Editing a minibinder against TraR

The surface this binder covers on TraR, a conjugal transfer protein from Pseudoalteromonas, is mostly helical, with a stretch of loop at one end. It mixes nonpolar side chains with acidic ones.

The target sequence is: MNSKQTRHFQDQLECELFTVRQALLAELKQSSQNFAGELAKLLEQSSPAKWLDITAEHINPQQYPHVQRLLKLEAALCQIDIGQFGYCCDCEAQLDANAIQTDPTIQRCRKCALRHT

The starting binder, 92 residues long, is: SREFREFLERLRELGRDAERSLREFVEALREETARALDRLGNTPRIEIYRGVLDAYFRAILRSGEPEDPEAALARRQERADFLVDFFERRLG

Computed backbone of the complex, before any changes:
Amino acid sequence: MNSKQTRHFQDQLECELFTVRQALLAELKQSSQNFAGELAKLLEQSSPAKWLDITAEHINPQQYPHVQRLLKLEAALCQIDIGQFGYCCDCEAQLDANAIQTDPTIQRCRKCALRHT
Amino acid sequence: SREFREFLERLRELGRDAERSLREFVEALREETARALDRLGNTPRIEIYRGVLDAYFRAILRSGEPEDPEAALARRQERADFLVDFFERRLG
Repeated sequence: MNSKQTRHFQDQLECELFTVRQALLAELKQSSQNFAGELAKLLEQSSPAKWLDITAEHINPQQYPHVQRLLKLEAALCQIDIGQFGYCCDCEAQLDANAIQTDPTIQRCRKCALRHT
Repeated sequence: SREFREFLERLRELGRDAERSLREFVEALREETARALDRLGNTPRIEIYRGVLDAYFRAILRSGEPEDPEAALARRQERADFLVDFFERRLG
């Protein structure tokens, strides 16, 4: 994958990161549970970079799809930083271009992903 | 924090070490980063960094080093500086 293609995916990932952060806040503010309102206030008072750590202290990330998406986005942006975007994190095979186009946060090729289910 | 800055300095020192083999260099990087991440706990974000960095360290070993000693040392410094920047942007 060339640097122009990687920058396009980076822009897409960063745009989604902003969108998902806003969706998480909206979800917490719409919840009738008191802890969700308090968590939303904590997030608003904090740098967006700290939101994953703060949410992990207060909720189970597996029960919140937006938090799960933030984790995948973080991992993908890290892979761009270290030059590993587009490669399977287990076997290092180049990932399918159509699969990356569909979801740029995939970390594993099809075979390795099946072994983790 | 002081501990974080000391960690970054230890990474830079490793990048200037010409006496270790490539395998020893990568293992030293692994040990330094593991110790630093362990102090931060096992949050989901930290687990992401462990996994991503494991892939990065395996890629360094696969790539090898130039035969020229000056080029090999320069490459080590580039790899250490890259990690310093990575951690500063994400944990600094």

All structures and outcomes here are computed predictions, and experiments might tell a different story. Each variant edits the binder and is compared with the running best, which at first is the starting design. That design meets the target through its third and fourth helices.

Problem. On the binder's third helix, P44 rests on target A56 and L71, Y49 touches target C78 and hydrogen-bonds to target E74, and Y56 lies against target I82. Does the P44->W, Y49->N, Y56->M variant enhance binding?

Solution. No, it sharply reduces predicted binding, and no reliable complex emerges. Replacing a compact proline with a bulky ring while removing both tyrosines may spoil the fit, though the effects cannot be separated.

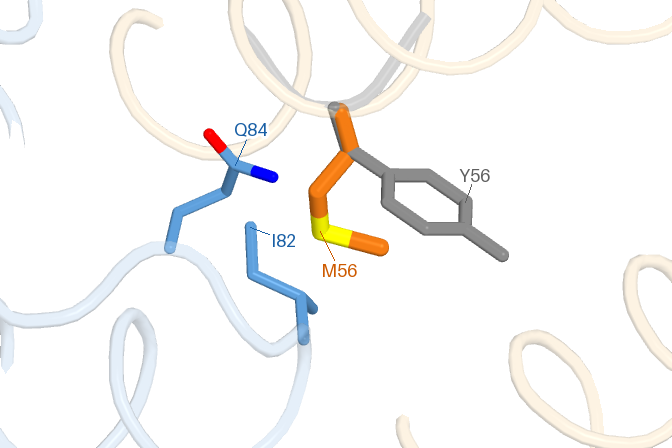
Y56->M is overlaid on the earlier pose near target I82 and Q84, with the old side chain gray, the new one orange and target residues blue. These views use one predicted model apiece and draw its polar contacts as dashes; the text follows the consensus of the predictions, so the two can differ.

Problem. Binder R90, on the fourth helix, touches target C78 and forms salt bridges with target E74 and D81. Relative to the running best, would R90->M, together with P44->W beside target A56 and L71, be expected to raise or lower binding?

Solution. Lower it, most likely, and by a lot. The binder's placement becomes uncertain. Methionine cannot pair with acids, and tryptophan may again be too large.

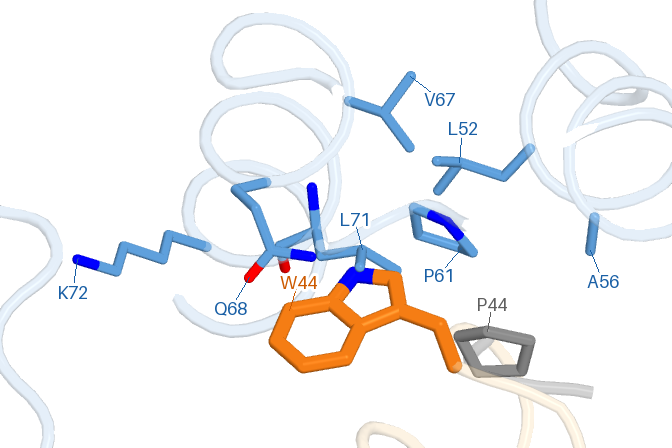
P44->W is overlaid on the earlier pose near target L52, A56 and L71.

Problem. On the third helix, binder V52 sits against target C78 and I82, A59 grazes target Q84 and E92, and R62 pairs with that same glutamate. What's the effect of V52->L, A59->S and R62->E on binding?

Solution. Negative, by prediction. The leucine adds contact with target A75 and Q79, and the serine hydrogen-bonds to target Q84, but the new glutamate faces target E92. Trading a salt bridge for repulsion probably outweighs the gains.

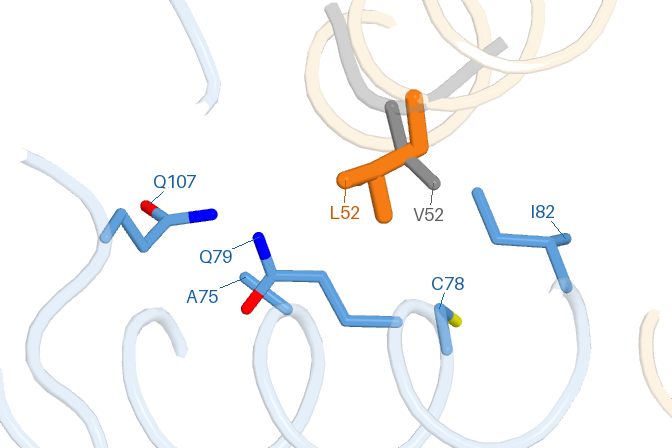
V52->L is shown with target A75, C78, Q79 and I82.

Problem. Binder I48, on the third helix, nestles among target L71, E74 and A75, while its neighbour Y49 meets target E74 and C78. Is complex formation favoured or disfavoured by I48->M with Y49->R?

Solution. Strongly disfavoured in the prediction, which settles on no trustworthy arrangement. Long, flexible side chains may be poor substitutes for a branched one and a ring, even with an acid nearby to attract arginine.

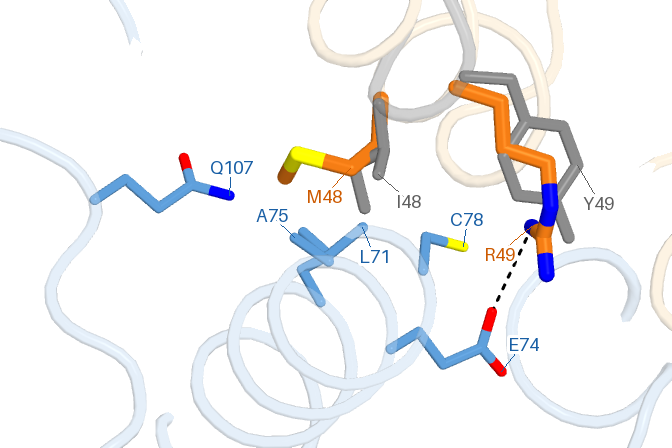
I48->M and Y49->R are shown with target L71, E74, A75 and C78.

Problem. Binder R45, early in the third helix, forms a salt bridge with target D53. Does R45->E help or hurt, when joined by I48->A beside target L71 and R90->A beside target E74 and D81?

Solution. It is predicted to hurt badly, leaving no dependable pose. Plausibly the glutamate repels target D53, while the alanines give up both packing and salt bridges.

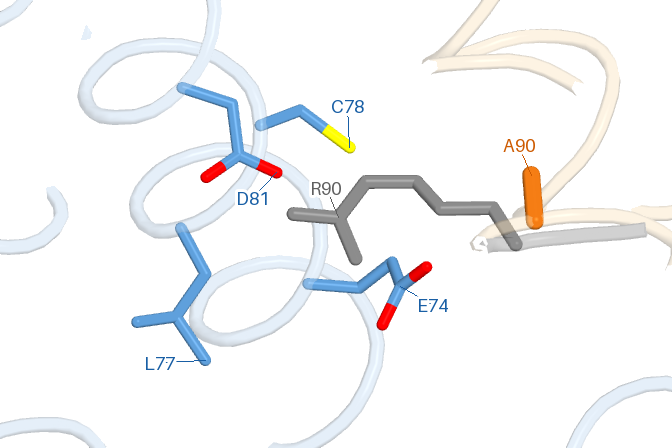
R90->A is overlaid on the earlier pose near target E74, L77, C78 and D81.

Problem. Binder R58, late in the third helix, hydrogen-bonds to the loop backbone at target C89 and D90 and pairs with target E92. Binder I48 lies against target L71, E74 and A75. Does the I48->Q, R58->N variant enhance binding?

Solution. No, modelled binding falls steeply, and the binder cannot be placed with confidence. Glutamine brings a polar group to a largely nonpolar spot, and asparagine is probably too short to hold the loop.

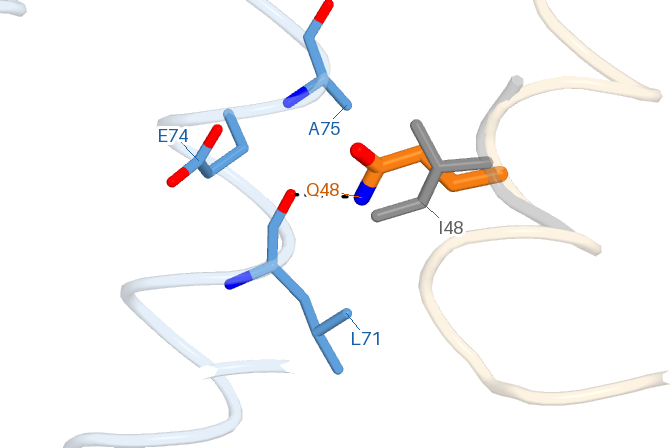
I48->Q is shown with target L71, E74 and A75.

Problem. Binder R45 pairs with target D53, and binder R58 holds the target's loop. Relative to the running best, would R45->Y with R58->H be expected to raise or lower binding?

Solution. Lower it, most likely by a wide margin. The tyrosine lies against target L52, D53 and E74, with hydrogen bonds that include target E74 and the backbone of target A49. But the histidine only brushes target E92, and binder I48, Y49 and R90 lose interactions with target E74. The new contacts apparently cannot repay these losses.

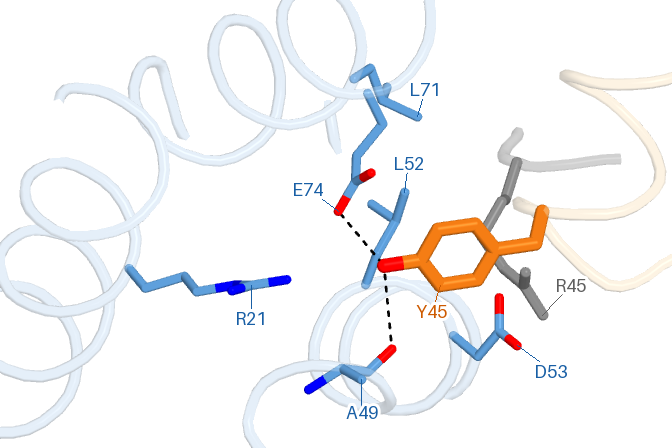
R45->Y is shown with target A49, L52, D53 and E74.

Problem. Binder E3, G51 and E78, on the first, third and fourth helices, make no lasting contact with the target. What's the effect of E3->R, G51->A and E78->R on binding?

Solution. Positive, in the prediction, and this variant becomes the running best. The new residues make no steady contact either, but binder P44 now reaches target L52 and D53, and binder R45 adds a backbone hydrogen bond to target D53. Binder Y49 loses its bond to target E74. The contacts offer no direct explanation. Alanine may steady the helix, or the added positive charge may suit an acidic surface.

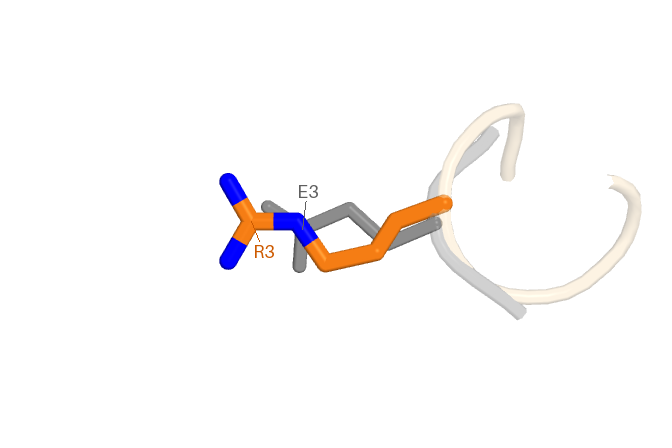
E3->R is shown with the old binder overlaid on the new pose and no target residue close enough to draw.

Problem. On the fourth helix, binder F82 touches target D81, I82 and G83, while binder Q77 has no steady target partner. Is complex formation favoured or disfavoured by Q77->E with F82->R?

Solution. Strongly favoured, as modelled, and both edits join the running best. The arginine keeps only the contact with target I82, so contacts do not explain the gain. A positive charge near target D81 may help, but neither edit is tested alone.

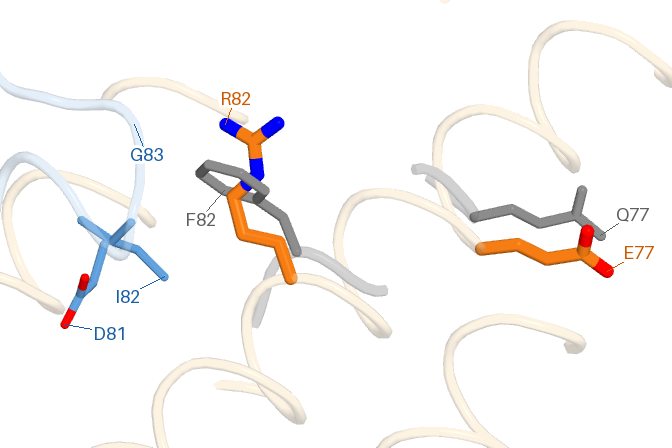
F82->R and Q77->E are shown with target D81, I82 and G83.

Problem. Binder I48 now touches target L71, E74, A75 and C78, and binder R89, on the fourth helix, forms a salt bridge with target D81. Does I48->R with R89->A help or hurt?

Solution. It hurts predicted binding severely, and no convincing complex forms. Likely costs are a charge forced into a mostly nonpolar site and the removal of a salt bridge.

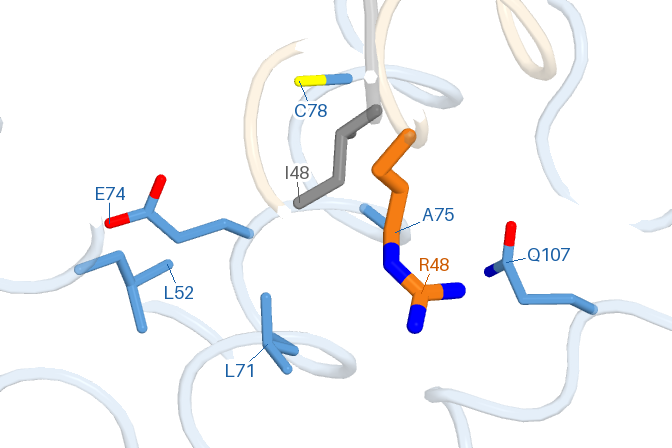
I48->R is shown with target L71, E74, A75 and C78.

Problem. Binder R3, D54 and D85, on the first, third and fourth helices, have no persistent target contacts. Does the R3->E, D54->E, D85->A variant enhance binding?

Solution. No, predicted binding is essentially unaltered, and the running best stays. None of the new residues engages the target. Since position 3 reverts without evident cost, its arginine probably did little for the earlier gain.

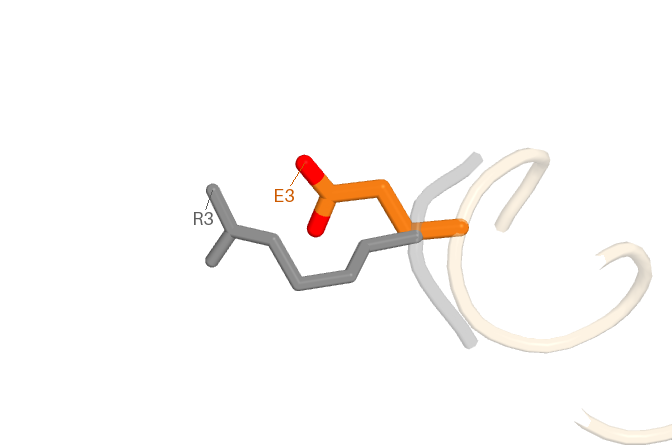
R3->E is shown with no target residue near enough to draw.

Problem. Binder A59 hydrogen-bonds through its backbone to target E92. On the binder's fourth helix, L83 skims target I82 and F86 covers target C78, D81 and I82. Relative to the running best, would A59->T, L83->F and F86->D be expected to raise or lower binding?

Solution. Lower it, most likely, and greatly. No pose is well supported. Swapping a packed ring for an acid beside target D81 is a plausible cause, although the two enlarged side chains may also crowd the interface.

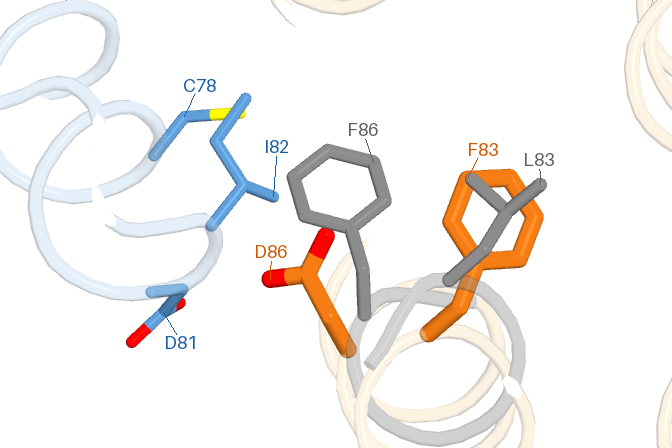
F86->D and L83->F are shown with target C78, D81 and I82.

Problem. Binder R3 and D85 still lack steady partners on the target. What's the effect of R3->A with D85->R on binding?

Solution. Neutral, as computed, so neither edit is kept. Neither new residue makes lasting contact, which suggests that these positions tolerate varied chemistry.

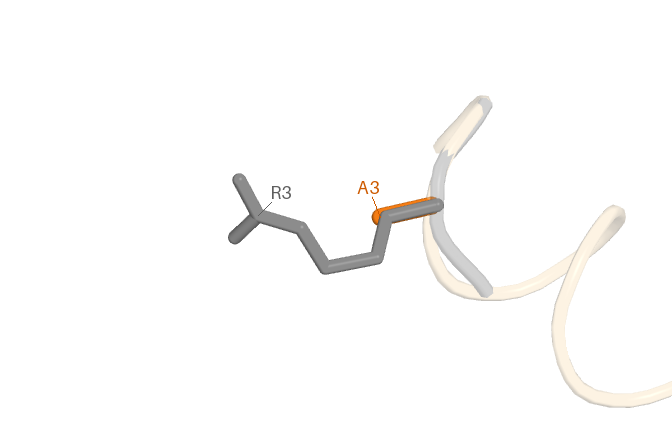
R3->A is shown with no target residue within drawing range.

Problem. Binder I48 sits among target L71, E74, A75 and C78. Binder A59 and R62 both engage target E92, and the arginine also bonds to the backbone of target C91. Is complex formation favoured or disfavoured by I48->F, A59->I and R62->H?

Solution. Heavily disfavoured by prediction, with the docking left unresolved. Phenylalanine and isoleucine may be too bulky here, and a shorter, mostly neutral histidine is unlikely to replace the salt bridge.

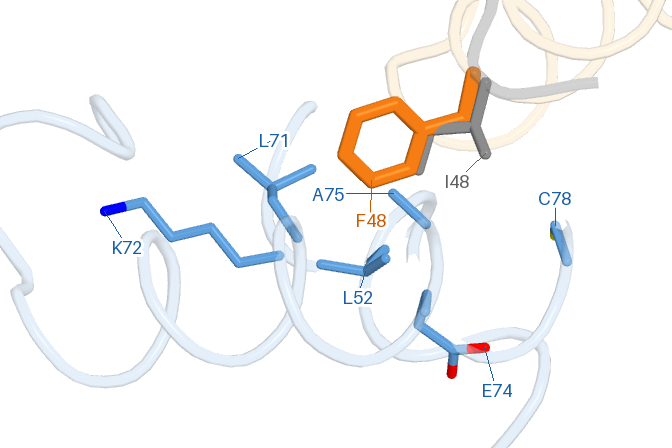
I48->F is shown with target L71, E74, A75 and C78.

Problem. Binder R45 holds target D53 and the backbone of target A49, binder Y56 touches target I82 and Q84, and binder R82 leans on target I82. Does combining R45->Y, Y56->M and R82->V help or hurt?

Solution. It hurts modelled binding greatly. Methionine and valine keep the same partners, and the new tyrosine adds contact with target L52 and E74. Yet the salt bridge to target D53 is gone, and binder I48 loses contact with target L71 and E74. As before, tyrosine may unsettle that packing, and shedding two positive charges may add to the cost.

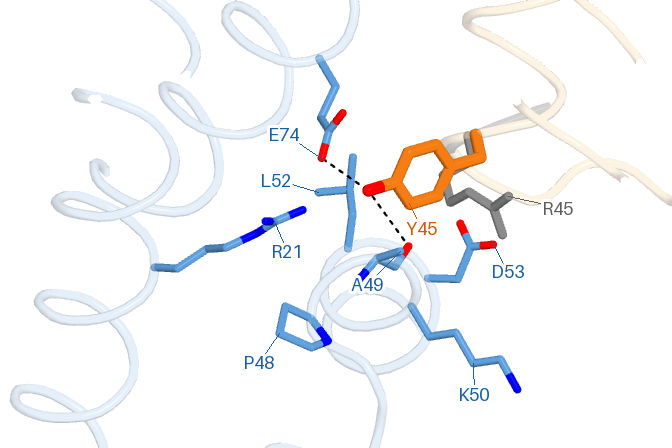
R45->Y is shown with target A49, K50, L52, D53 and E74.

Problem. Binder R45 and R89 pair with target D53 and D81 respectively, while binder Y56 rests on target I82 and Q84. Does the R45->E, Y56->R, R89->A variant enhance binding?

Solution. No, it is expected to reduce binding drastically, and no credible placement is found. Both salt bridges become impossible, and an arginine beside nonpolar target I82 probably offers little in return.

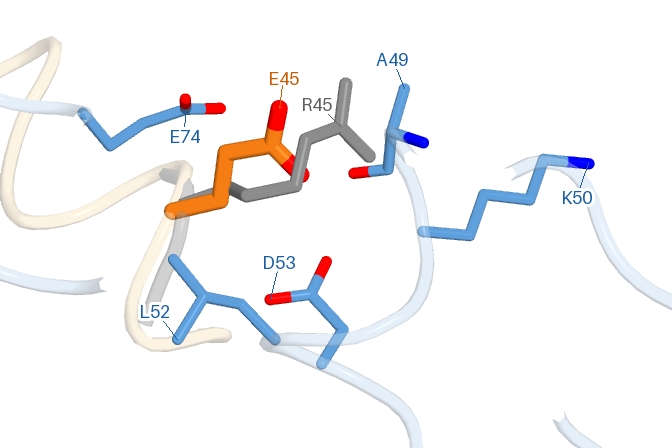
R45->E is overlaid on the earlier pose near target A49, L52 and D53.

Problem. Binder R45 pairs with target D53, binder R62 engages target C91 and E92, and binder F86 covers target C78, D81 and I82. Relative to the running best, would R45->H, R62->K and F86->D be expected to raise or lower binding?

Solution. Lower it, most likely by a great deal. Histidine hydrogen-bonds to target D53 and E74 without a salt bridge. Lysine still pairs with target E92 but misses the backbone of target C91. Aspartate touches target I82 and sits close to the like charge of target D81. Elsewhere, binder L53, R58 and R90 lose their links to target I82, D90 and E74 respectively. Repulsion and weakened anchoring probably act together.

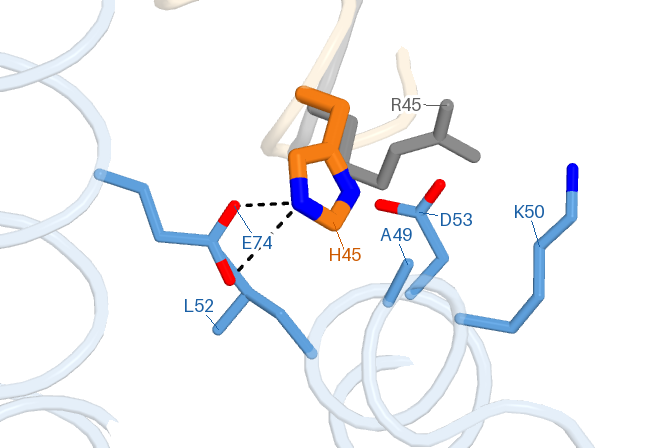
R45->H is shown with target L52, D53 and E74.

The best design overall is the ninth variant, which carries E3->R, G51->A, Q77->E, E78->R and F82->R. It is predicted to bind far better than the start, with a confidently modelled interface.

Its sequence is: SRRFREFLERLRELGRDAERSLREFVEALREETARALDRLGNTPRIEIYRAVLDAYFRAILRSGEPEDPEAALARRERRADRLVDFFERRLG

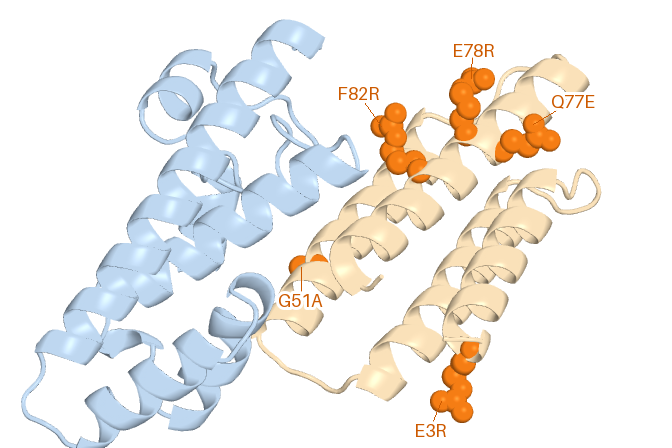
The final complex is shown with the target pale blue, the binder pale orange and the side chains that differ from the start as orange spheres.

What, then, does this target want? The predictions favour a nonpolar centre bordered by arginines, although edits always come in groups, so each residue's role is an inference. In the centre, binder I48 and V52 supply branched side chains, and binder Y49, Y56 and F86 supply rings, together covering target L71, A75, C78 and I82. Compact residues appear to suit binder positions 44 and 59. Around the edge, binder R45 meets target D53, binder R58 and R62 hold target E92 and the nearby loop backbone, and binder R89 and R90 meet target D81, with the latter arginine also reaching target E74.

The predictions favour keeping that arrangement and seeking gains at its margins and outside the contact surface. They argue against replacing binder I48, removing those arginines, or putting acids at binder positions 45, 62 and 86, which face acids on the target.